Interviewer: A histidine sits on a loop of our target, flanked by a leucine and an aspartate. The target is the putative Se/S carrier protein-like domain-containing protein from Clostridiaceae, or possibly one domain of it, and the binder is an antibody Fv.

Target sequence: MSQQGFYVVVFDSTHHAISAEKQLKKEKIAFNVIPTPREITASCGLSIKFNAEVLGTVQKVVEQENIAVKGVYIIEKLHDRKRVTQVS

Starting Fv: VH: QVQLQESGAEVMKPGASVKISCKATGYTSTDTWTEWVKQRPGHGLEWIGEIYLGDGKAYYNEKFKGKATFTADTSSNTAYMQLSSLTSEDSAVYYCARWFKSGYYWGQGTTLTVSS VL: DIELTQSPATLSVTPGDSVSLSCRASQSVDDFFHWYQQKSHESPRLLIKYAKYRESGIPSRFSGSGSGTDFTLSINSVETEDFGMYFCQQRYDSPRTFGGGTKLEIK

How should we read the results?

Designer: All structures and outcomes here come from computation, not measurement. Each candidate is compared with the incumbent, the best design so far. Numbering runs sequentially along each chain; residues marked VH or VL are the binder's, and the rest are the target's.

Interviewer: Would you expect VL lysine 49 to asparagine, lysine 52 to tyrosine and tyrosine 53 to valine, together, to help engage the target?

Designer: No, they should hinder engagement. VL Asn49 loses the lysine's hydrogen bond to the Gln86 backbone, and VL Val53 keeps Val87 but gives up Leu55 and Ser88. VL Tyr52 leans on Leu55, and the pose shifts. No single mutation can be blamed.

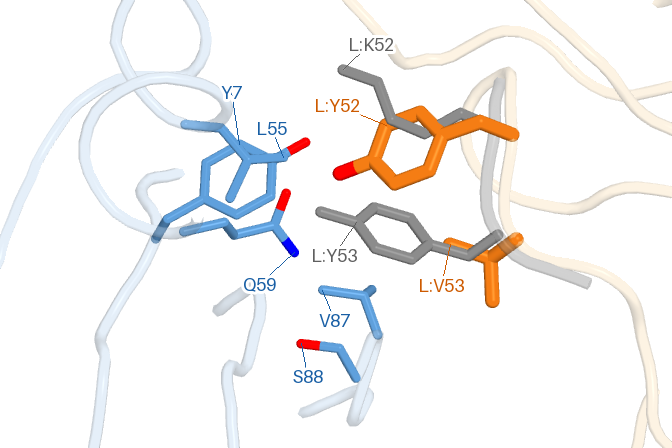
VL tyrosine 53 to valine and lysine 52 to tyrosine near Leu55 and Val87, with old side chains gray, new ones orange and target residues blue. Only one of the repeated predictions is pictured each time, with dashes for its possible hydrogen bonds; the text goes by what most predictions agree on, which may be fewer bonds.

Interviewer: Where does VH tyrosine 59 to glutamate fall: stronger binder, weaker binder or no change?

Designer: A far weaker binder, by prediction. This CDR-H2 tyrosine rests against His79 and hydrogen-bonds to Asp80. With glutamate, the binder has no reliable modelled placement. Removing the ring and putting negative charge near Asp80 may both hurt.

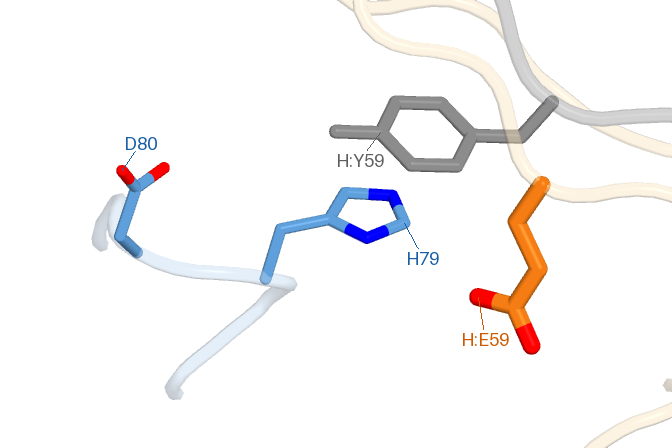
VH tyrosine 59 to glutamate, with His79 and Asp80.

Interviewer: Might VL tyrosine 92 to histidine be expected to bind more poorly?

Designer: No, binding should be similar. In CDR-L3, histidine keeps the tyrosine's contact with Gln4 and adds a hydrogen bond to the Ser2 backbone, while VL Lys49 loses its bond to Gln86. The starting design stays the incumbent.

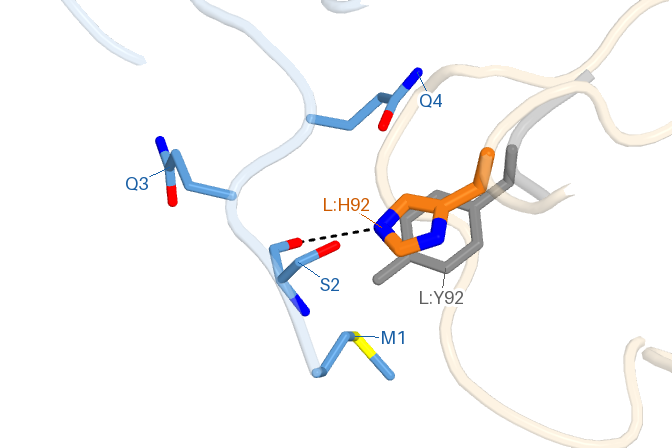
VL tyrosine 92 to histidine, with Ser2 and Gln4.

Interviewer: Suppose we combine VH tryptophan 33 to glutamine, VL aspartate 31 to valine and VL tyrosine 92 to threonine. An upgrade?

Designer: More of a wash, as modelled. VH Gln33 trades contact with Leu78, His79 and Arg81 for a hydrogen bond to Arg83. VL Val31 only grazes Tyr7, which aspartate hydrogen-bonds, and VL Thr92 leaves Gln4 for a backbone bond with Gln3. Gains could be masking losses.

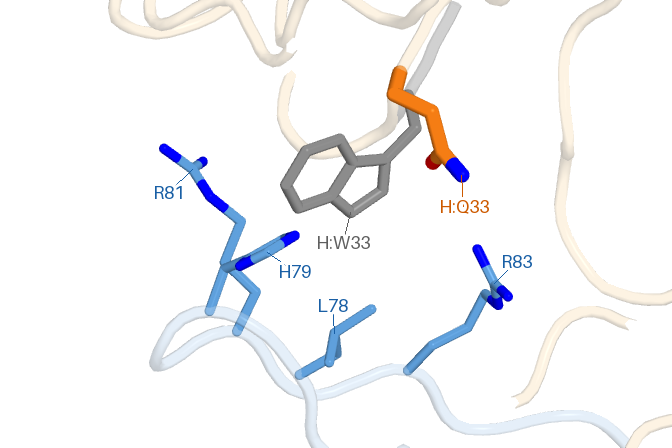
VH tryptophan 33 to glutamine, with Leu78, His79, Arg81 and Arg83.

Interviewer: Does VL lysine 52 to threonine strengthen binding?

Designer: No, predicted binding stays about the same. The lysine only brushes Leu55, and threonine makes no lasting contact, so this CDR-L2 position seems to have little to lose.

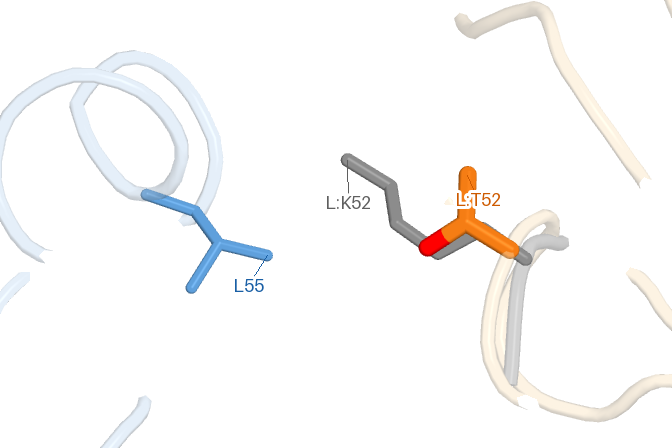
VL lysine 52 to threonine, with Leu55.

Interviewer: If VL tyrosine 50 to glutamine were the only difference from the incumbent, would binding remain the same?

Designer: No, it is expected to fall sharply. This CDR-L2 ring lies across Ile74, Glu76, Thr85 and Val87 on the target's strands and hydrogen-bonds to Glu76. With glutamine, no convincing complex emerges, probably because a flexible amide cannot replace that broad, flat surface.

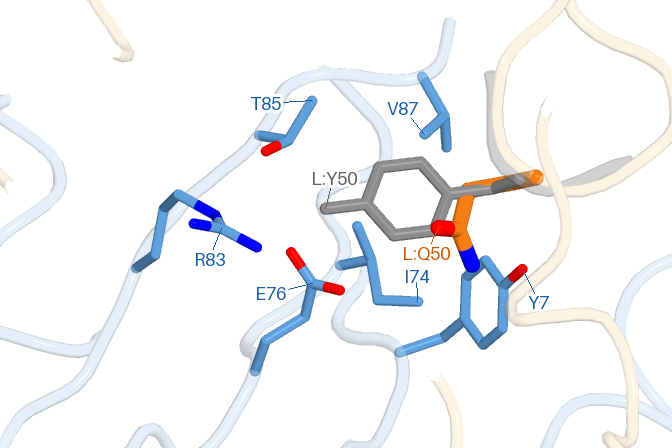
VL tyrosine 50 to glutamine, with Ile74, Glu76, Thr85 and Val87.

Interviewer: Would you expect VL aspartate 31 to phenylalanine to help?

Designer: Yes, it should help, and it becomes the incumbent. The CDR-L1 aspartate's hydrogen bond to Tyr7 gives way to a ring nestled against Tyr7, Ala52 and Ile74. Covering that largely nonpolar patch plausibly outweighs both this bond and the one VL Lys49 loses to Gln86.

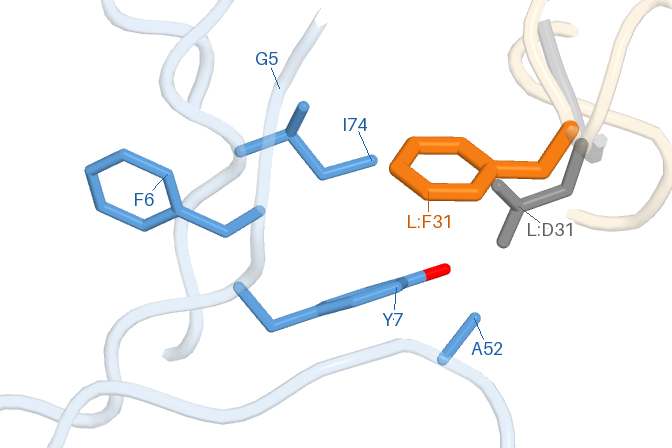
VL aspartate 31 to phenylalanine, with Tyr7, Ala52 and Ile74.

Interviewer: Sort VH tyrosine 59 to serine: stronger, weaker or unchanged?

Designer: Much weaker, in the prediction. Serine fails to hold His79 as the ring does, and VH Glu50 also loses its hydrogen bond to that histidine. Since serine is uncharged, repulsion alone is unlikely to explain the earlier glutamate result; both lack the ring.

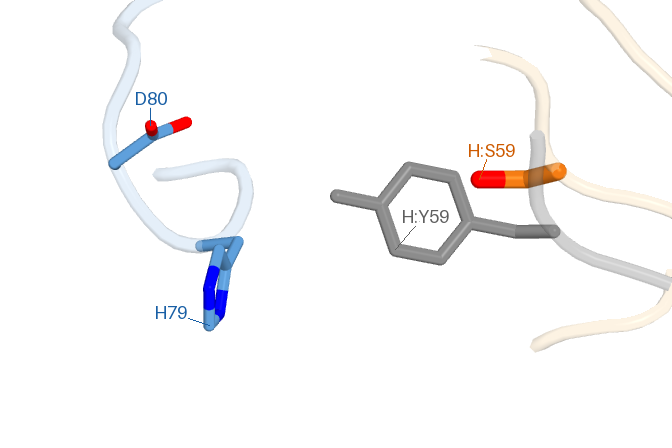
VH tyrosine 59 to serine, with His79 and Asp80.

Interviewer: Might VL tyrosine 92 to tryptophan bind more poorly?

Designer: No, similar binding is expected. In this incumbent the tyrosine touches Gln3 and shares a backbone hydrogen bond with it; tryptophan lies against Ser2 and Gln4 instead. The target's N-terminal stretch seems to accommodate different rings without favoring one.

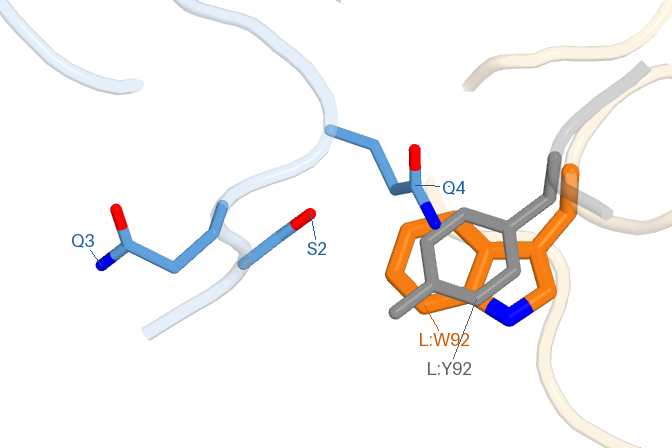
VL tyrosine 92 to tryptophan, with Ser2, Gln3 and Gln4.

Interviewer: Suppose we swap VL phenylalanine 32 to asparagine. Would that be an upgrade?

Designer: No, a predicted downgrade. This CDR-L1 ring covers Gln4, Gly5 and Glu76, whereas asparagine offers just a hydrogen bond to Glu76. Neighboring VL Phe31 also slips off Tyr7 and Ile74, so the ring may help seat its neighbor.

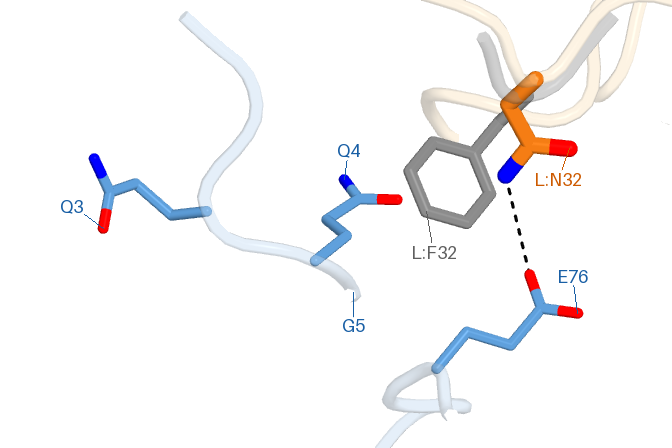
VL phenylalanine 32 to asparagine, with Gln4, Gly5 and Glu76.

Interviewer: Does VH glutamate 50 to leucine strengthen binding?

Designer: No, modelled binding gets weaker. Leucine meets Leu78 but cannot replace the CDR-H2 glutamate's hydrogen bond to His79, and VL Tyr50 loses a bond to Thr85. A polar partner for the histidine seems worth more here than extra nonpolar contact.

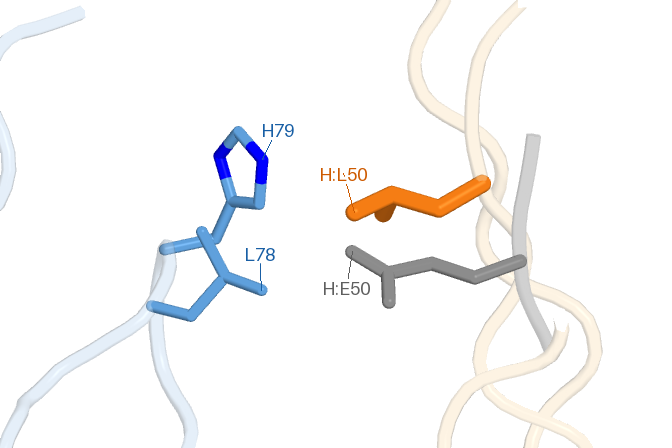
VH glutamate 50 to leucine, with Leu78 and His79.

Interviewer: With VH tryptophan 33 to phenylalanine as the only difference, would binding remain the same?

Designer: No, it should increase, and this candidate takes over as incumbent. Either CDR-H1 ring touches Leu78, His79 and Arg81, but now VH Tyr52 hydrogen-bonds to Arg81 and VL Tyr53 to Tyr7. The smaller ring may let the surfaces settle together better.

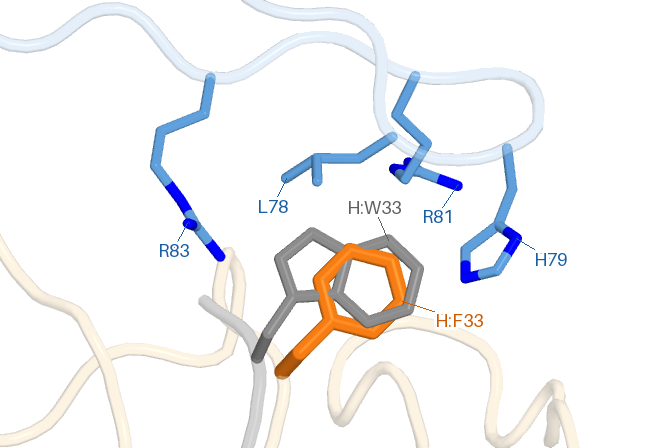
VH tryptophan 33 to phenylalanine, with Leu78, His79 and Arg81.

Interviewer: Would you expect VL phenylalanine 32 to histidine to help engagement?

Designer: No, it should hinder it. Histidine only skims Gln4, Gly5 and Glu76, where phenylalanine sits snugly, and VL Tyr53 loses its bond to Tyr7. Taken with asparagine, this suggests that smaller, more polar side chains fill the spot poorly.

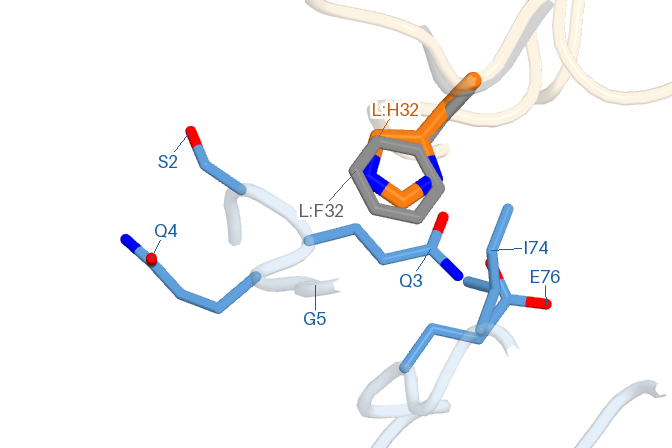
VL phenylalanine 32 to histidine, with Gln4, Gly5 and Glu76.

Interviewer: Which bin does VH tyrosine 59 to phenylalanine belong in: stronger, weaker or no change?

Designer: No predicted change, so tyrosine stays. Phenylalanine keeps the contact with His79 and gives up the hydrogen bond to Asp80. Set beside glutamate and serine, that points to the ring as what matters, with the hydroxyl dispensable.

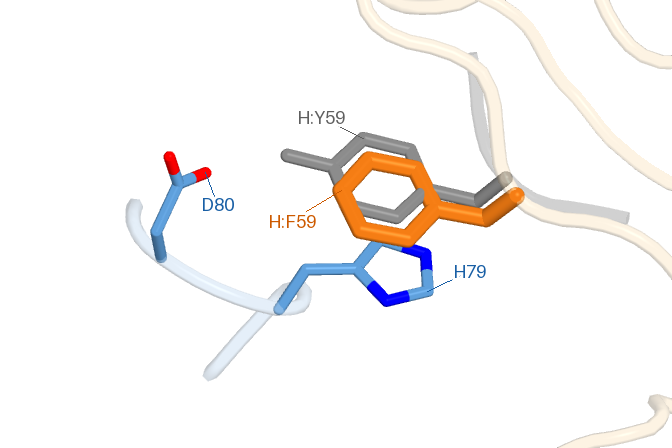
VH tyrosine 59 to phenylalanine, with His79 and Asp80.

Interviewer: Might a candidate with VL tyrosine 53 to phenylalanine, tyrosine 92 to histidine and arginine 96 to serine bind more poorly?

Designer: No, it should bind similarly, and the incumbent stands. VL Phe53 loses the hydrogen bond to Tyr7 but keeps touching it and Val87, adding Leu55 and Ser88. VL His92 moves from Gln4 to Ser2 and Gln3, and VL Ser96 drops the arginine's faint contact with Leu78. Elsewhere, VH Ser102 gains a bond to the Gln86 backbone while other bonds disappear.

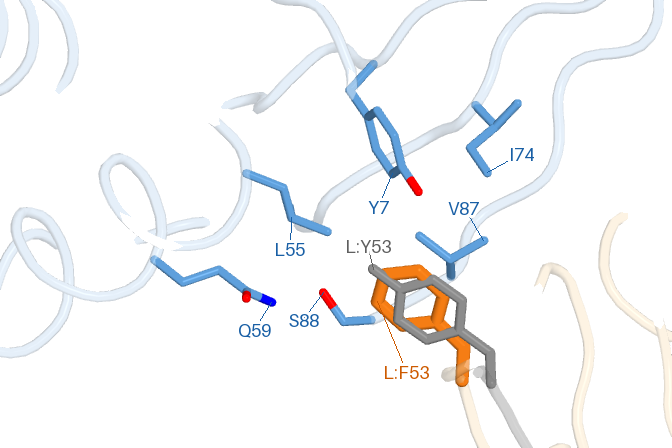
VL tyrosine 53 to phenylalanine, with Tyr7, Leu55, Val87 and Ser88.

Interviewer: Suppose we combine VH glycine 103 to glutamate, VL tyrosine 53 to phenylalanine and VL arginine 96 to serine. An upgrade?

Designer: Yes, a predicted upgrade, and all three mutations carry forward. VL Phe53 again trades its hydrogen bond for contact with Leu55. Neither VL Ser96 nor either residue at VH 103 holds the target, but VH Ser102, in CDR-H3, now lies against Thr85 and Gln86 as well as bonding to the latter's backbone. The glutamate might act indirectly through its loop, but position 92 also differs from the previous candidate, so credit cannot be assigned.

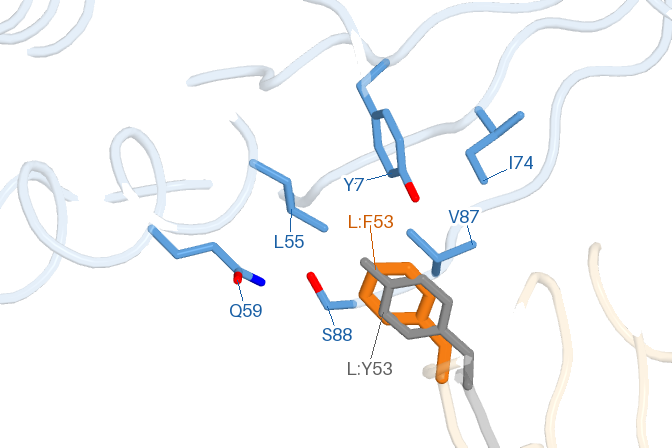
VL tyrosine 53 to phenylalanine, with Tyr7, Leu55 and Val87.

Interviewer: Does VL tyrosine 50 to phenylalanine strengthen binding?

Designer: No, computed binding stays about the same, so tyrosine remains. The hydrogen bonds to Glu76 and Thr85 vanish, but the ring still covers both, along with Ile74 and Val87. Given the glutamine result, that coverage appears to be the main contribution.

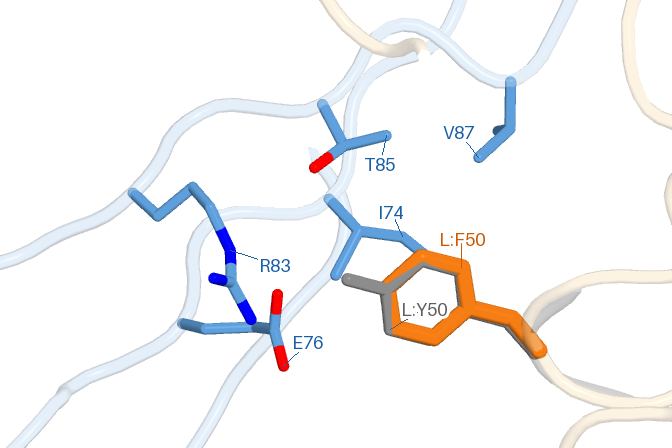
VL tyrosine 50 to phenylalanine, with Ile74, Glu76, Thr85 and Val87.

Interviewer: Which design comes out best overall?

Designer: The one carrying VH tryptophan 33 to phenylalanine and glycine 103 to glutamate, with VL aspartate 31 to phenylalanine, tyrosine 53 to phenylalanine and arginine 96 to serine. It is predicted to bind far better than the start, with a confidently modelled interface.

Final Fv: VH: QVQLQESGAEVMKPGASVKISCKATGYTSTDTFTEWVKQRPGHGLEWIGEIYLGDGKAYYNEKFKGKATFTADTSSNTAYMQLSSLTSEDSAVYYCARWFKSEYYWGQGTTLTVSS VL: DIELTQSPATLSVTPGDSVSLSCRASQSVDFFFHWYQQKSHESPRLLIKYAKFRESGIPSRFSGSGSGTDFTLSINSVETEDFGMYFCQQRYDSPSTFGGGTKLEIK

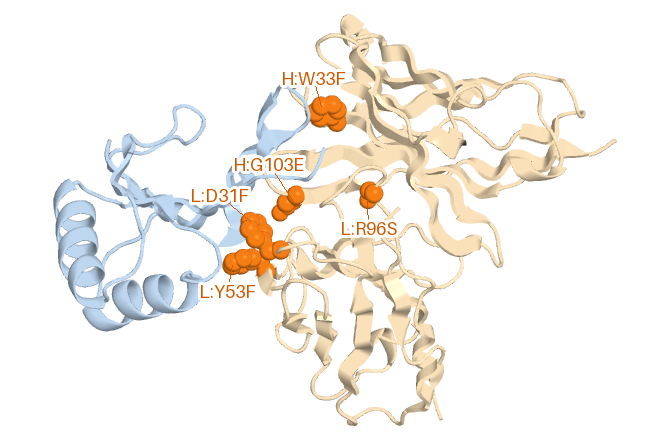
The whole final complex, with the target pale blue, the binder pale orange and side chains that differ from the start as orange spheres.

Interviewer: So what does this target want from a binder?

Designer: The predictions favor aromatic rings over two regions. On the strands, VL 50 needs tyrosine or phenylalanine across Ile74, Glu76, Thr85 and Val87. Beside it, phenylalanine is favored at VL 31, against Tyr7, Ala52 and Ile74, and at VL 32, by Gln4 and Glu76. Phenylalanine also fits at VL 53, though its own contribution is not isolated.

Around the His79 loop, they favor tyrosine or phenylalanine at VH 59, phenylalanine over tryptophan at VH 33, and glutamate at VH 50 to hydrogen-bond with the histidine. VH Lys57 pairs with Asp80, VH Tyr52 meets Arg81 and VH Trp99 meets Arg83, but no candidate varies those positions.

VL 52 and VL 92 look tolerant. What the predictions discourage is leucine at VH 50, a smaller polar residue at VL 32 and, above all, losing the ring at VH 59 or VL 50.